A minibinder for a CarD-like protein, change by change

The starting design was a helical minibinder of 81 residues, sitting with its second, third and fourth helices against the strands and loops of its target, a CarD-like/TRCF RNAP-interacting domain-containing protein from Anaerolineae. Every structure and outcome here was computed, and none was tested in the laboratory.

The target sequence: MADETLQKGDWIVHKQHGVGQIKEIEKKTIGGKIQDYFRVKVSGGVYWLPTSKIPDYVRSVSSRYKFRKTFKLIRKTPEALPRDYKERDKLIAVRLADATLEAKGELIRDLFARRHDDQLNMSALNEKQLAELRKQFVREMVVVLGIEVQEAEKRLEKALQASLLKARDE

The starting binder: QKKEEIEKAKEELKKLAKKAEKQGDKDLANNLNFILNELSEEEFENSYLGVQDSIEETKDKEDLKILKKAADALYKVIFGQ

From helix 2, binder F34 lay across the target surface around V46. From helix 3, L49 nestled between target I30 and W48, N46 hydrogen-bonded to the target's backbone, and D53 formed a salt bridge with target R39. Helix 4 rested against target I30 and G31. This was our initial working design.

The first mutant changed F to N at position 34, where the ring had touched target H17, V42, G44, G45, V46 and Y47. It was predicted to bind far more weakly. No reliable placement on the target emerged, probably because a small polar amide could not cover that broad, largely nonpolar patch.

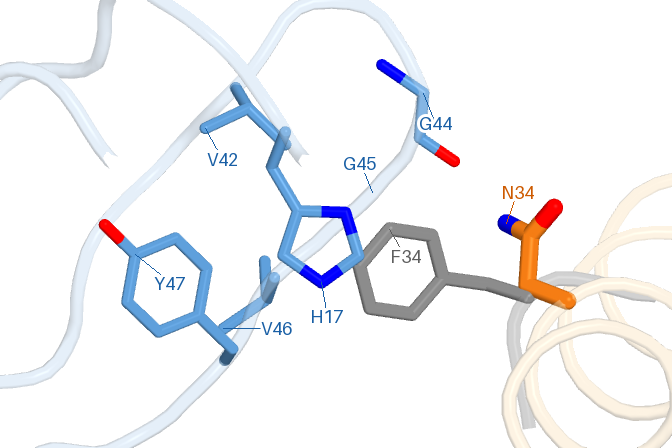
F to N at position 34, overlaid on the earlier pose, with the old side chain gray, the new one orange, and target residues including H17, V46 and Y47 blue. The close-ups each come from a single predicted structure, whose polar contacts are dashed; some don't hold up in repeat predictions, and the text doesn't count them.

Next came L to I at position 49, whose leucine sat among target K28, I30, Y37 and W48. This was predicted to destabilize the complex greatly. The binder's position became uncertain. Isoleucine is just as large but branches nearer the backbone, which suggested that shape mattered here as well as hydrophobicity.

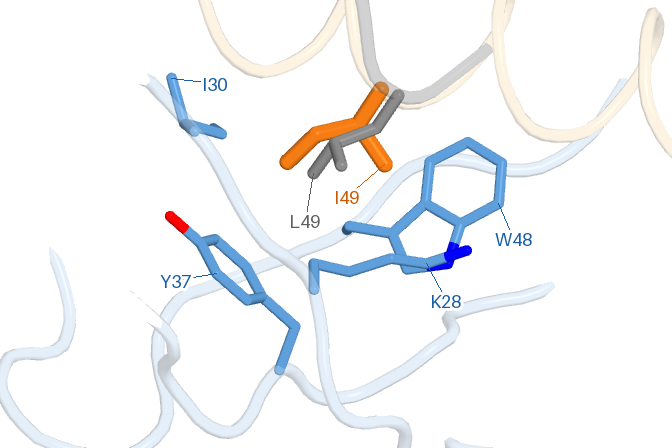
L to I at position 49, with target K28, I30, Y37 and W48.

Another mutant combined E to N at position 41, E to K at position 45 and G to S at position 50. Binder E41 had touched target Q16, E45 had leaned on target I30 and hydrogen-bonded to Y37, and G50 had grazed target W48. The mutant was predicted to bind more weakly. N41 still met target Q16 and S50 brushed V46 and W48, but K45 kept only I30. Elsewhere, binder E38 lost its hydrogen bond to target H17, and binder Y75 left target G31. The missing hydrogen bonds may have contributed.

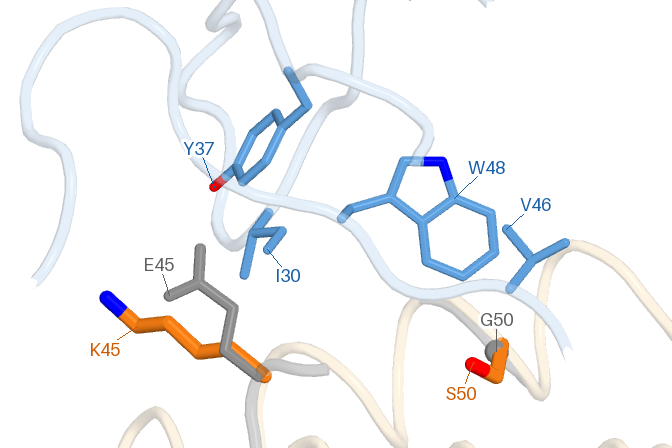
E to K at position 45 and G to S at position 50, with target I30, Y37, V46 and W48.

Then came E to K at position 38, E to R at position 43 and Y to M at position 48. The old residues had, respectively, hydrogen-bonded to target H17, skimmed Y57 and rested on I30. Together the changes were predicted to destabilize the complex severely. No dependable arrangement remained to inspect, though reversing two charges, one at a hydrogen bond, was a plausible cause.

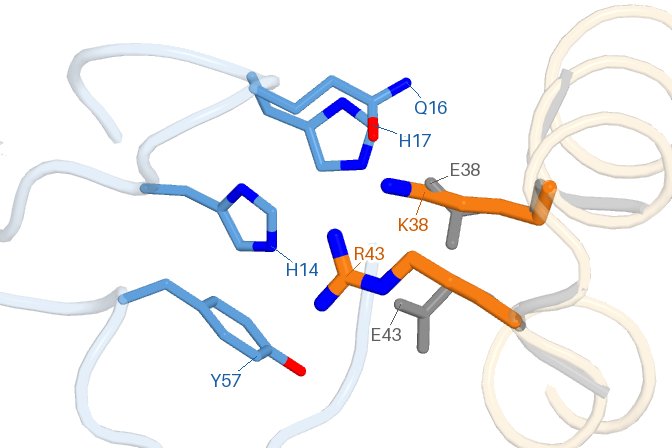
E to K at position 38 and E to R at position 43, overlaid on the earlier pose, with target H14, Q16, H17 and Y57.

Within helix 3, a mutant carried N to I at position 46, G to V at position 50 and D to Y at position 53. All three had touched target W48, with N46 bonding to its backbone and D53 also pairing with target R39. It was predicted to bind much more weakly. Its placement was unresolved, perhaps because the new side chains could reproduce neither polar link and needed more room.

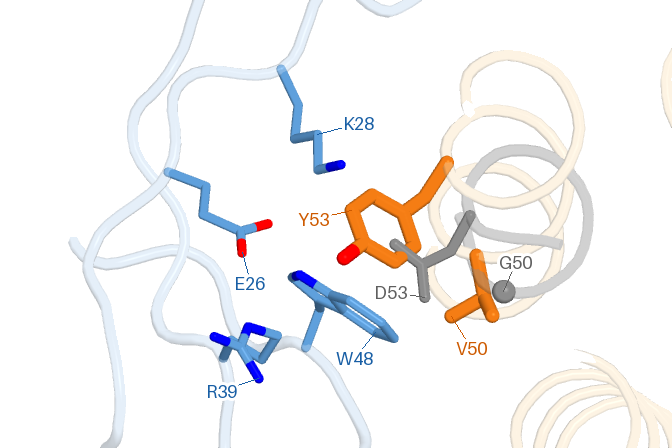
D to Y at position 53 and G to V at position 50, with target K28, R39 and W48.

The next changes were F to L at position 34, N to Q at position 46 and F to Y at position 79. The originals had covered the target's V46 patch, its Y47 and W48, and its I30 and G31, respectively. This mutant was predicted to bind far more weakly. It found no convincing fit. A lost ring or a displaced amide could have been responsible, but their effects could not be separated.

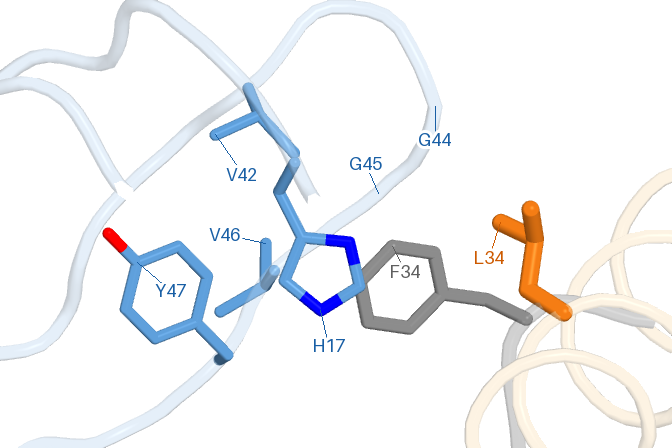
F to L at position 34, overlaid on the earlier pose, with target residues including H17, V42 and V46.

Another set joined E to V at position 45, L to I at position 49 and D to Q at position 53, residues that between them had engaged target K28, I30, Y37, R39 and W48. It was predicted to destabilize the complex sharply. New contacts could not be assigned reliably. The isoleucine had been damaging alone, and removing the partners of target Y37 and R39 may have added to that.

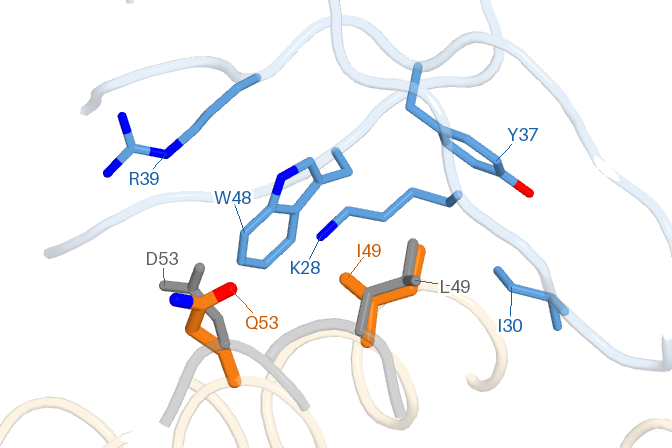
L to I at position 49 and D to Q at position 53, with target K28, I30, Y37, R39 and W48.

S to A at position 47 altered a residue with no lasting contact with the target. The mutant was predicted to bind more tightly, and became the working design. Alanine made no lasting contact either, so contacts did not explain the gain. Its preference for helices may have steadied helix 3.

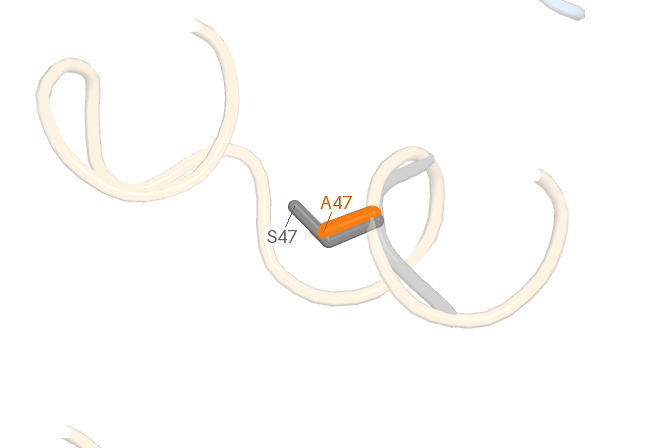
S to A at position 47, with no target residue near enough to draw.

On that background came N to Q at position 37, L to M at position 49 and G to D at position 50. Binder N37 and G50 had just reached target H17 and W48, respectively, while L49 occupied the site between target I30 and W48. The combination was predicted to bind much more weakly. No trustworthy complex appeared, possibly reflecting the loss of leucine's shape or a new charge beside the tryptophan.

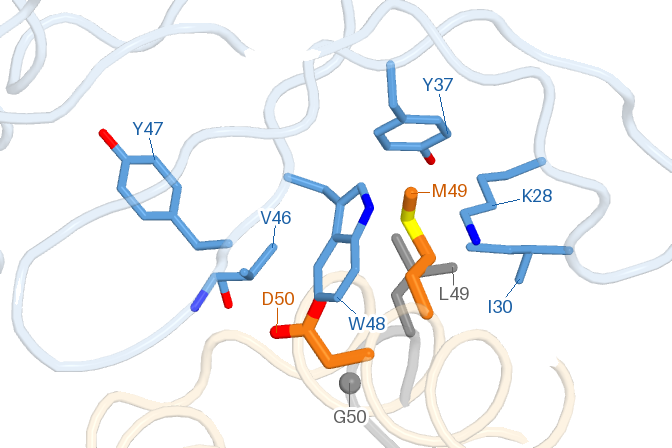
L to M at position 49 and G to D at position 50, overlaid on the earlier pose, with target residues including I30, Y37 and W48.

F to S at position 79 removed a ring that had lain on target I30 and G31. The mutant was predicted to bind about as tightly, and was not kept. Serine had no persistent contact, and binder Y48 and Y75 lost theirs, but binder I78 now met target I30, which may have compensated.

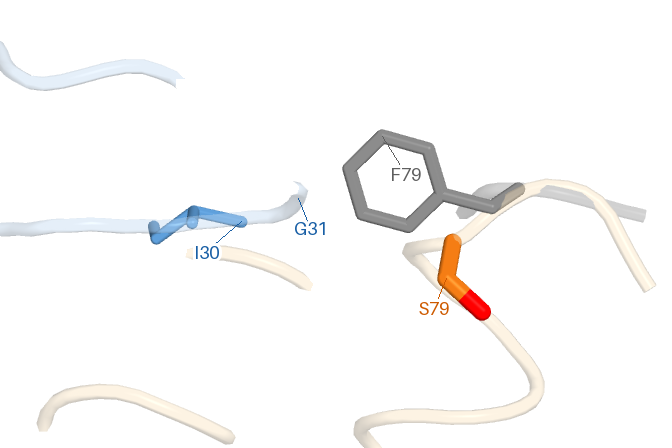
F to S at position 79, with target I30 and G31.

E to M at position 43 replaced a loop residue that had grazed target Y57. This was predicted to leave the complex about as stable, so the working design stood. Methionine settled against target Q16, and binder E38 gained packing against target H17, apparently to little net effect.

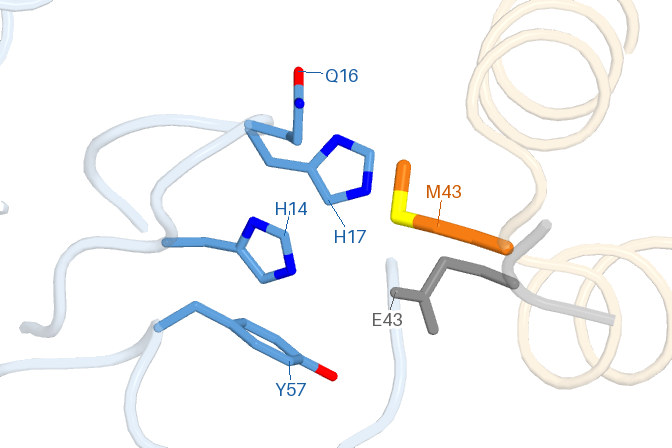
E to M at position 43, with target H14, Q16, H17 and Y57.

The following mutant had N to K at position 37, E to F at position 41 and E to D at position 43. In the working design, these had only brushed target H17, Q16 and Y57, respectively. The changes were predicted to stabilize the complex, and all were carried forward. K37 now lay against target H17 and F41 covered Q16 and H17, while D43 still skimmed Y57. Fuller coverage of the target's Q16 and H17 loop was a likely reason, though no single change could be credited.

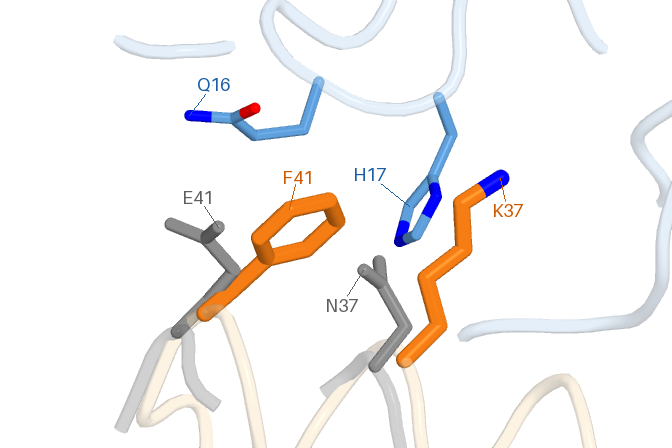
E to F at position 41 and N to K at position 37, with target Q16 and H17.

Then came F to L at position 34, F to W at position 41 and Y to F at position 48. The old rings had rested on the target's V46 patch, its Q16 and H17, and its I30, respectively. This mutant was predicted to bind far more weakly. W41 and F48 kept those partners, but L34 held only target H17, G45 and V46, losing V42 and G44. That pointed toward reduced coverage at position 34, without clearing the other changes.

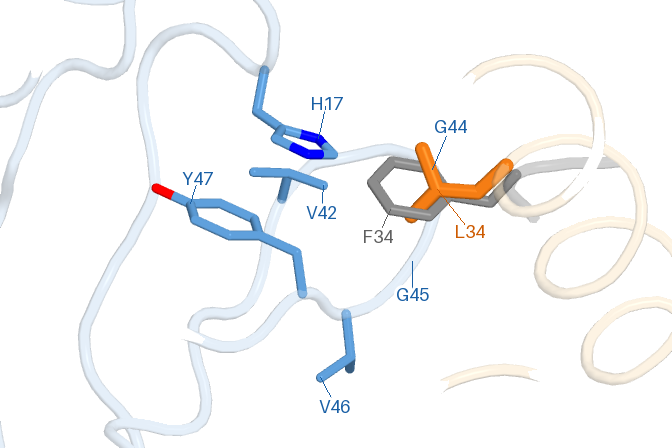
F to L at position 34, with target H17, V42, G44, G45, V46 and Y47.

Another mutant combined F to Q at position 34, E to Y at position 45 and F to I at position 79. These had supplied the ring over target V46, the hydrogen bond to target Y37, and packing against target I30 and G31. It was predicted to destabilize the complex greatly. The binder had no well-defined position, consistent with the earlier amide at 34, although the other changes may also have mattered.

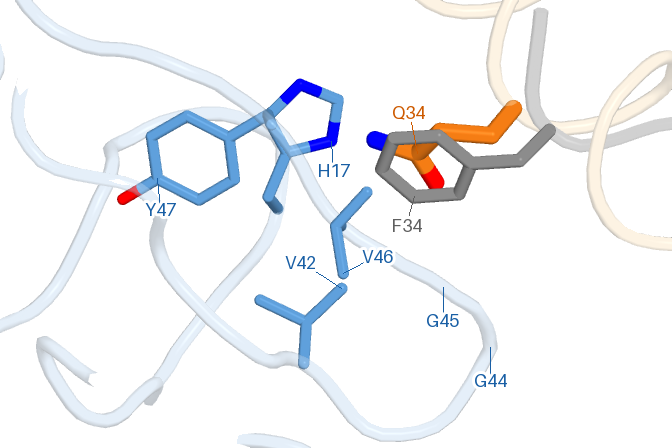
F to Q at position 34, with target residues including H17, V42 and V46.

G to A at position 50 added a methyl group where glycine had lightly touched target W48. The mutant was predicted to bind more weakly. Alanine made the same faint contact, leaving the loss unexplained, though space beside the tryptophan may have been tight.

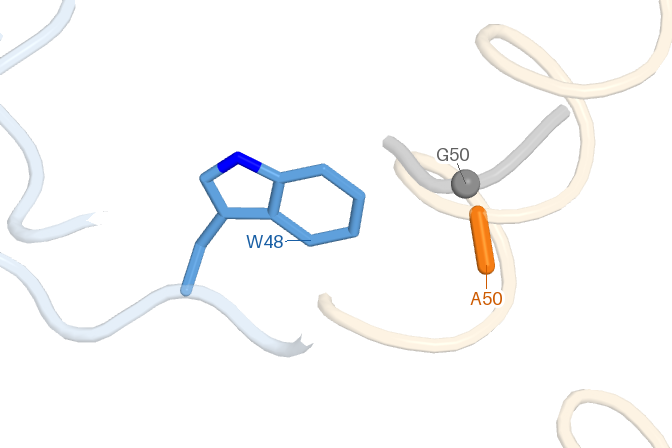
G to A at position 50, with target W48.

The best design therefore carried S to A at position 47, N to K at position 37, E to F at position 41 and E to D at position 43. It was predicted to bind far more tightly than the start, with a confidently modelled interface.

Its sequence: QKKEEIEKAKEELKKLAKKAEKQGDKDLANNLNFILKELSFEDFENAYLGVQDSIEETKDKEDLKILKKAADALYKVIFGQ

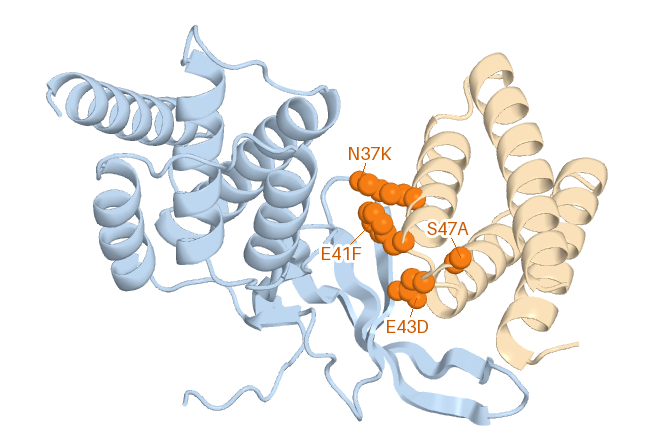
The final complex, with the target pale blue, the binder pale orange, and side chains that differ from the start as orange spheres.

So what did this target want? The predictions favored phenylalanine at binder position 34, spread over the target's V46 patch, and leucine at 49 beside target W48. They favored glycine at 50, helix-forming alanine at 47 and, as a group, K37, F41 and D43, with the first two covering the target's H17 loop. The best design also retained polar links from binder E38, E45, N46 and D53 to target H17, Y37, the W48 backbone, and K28 and R39, respectively, though none was tested alone. Binder positions 43 and 79 appeared more forgiving. The predictions argued against smaller or polar residues at 34, reshaping the leucine at 49, adding a side chain at 50, and combinations that stripped away those polar links.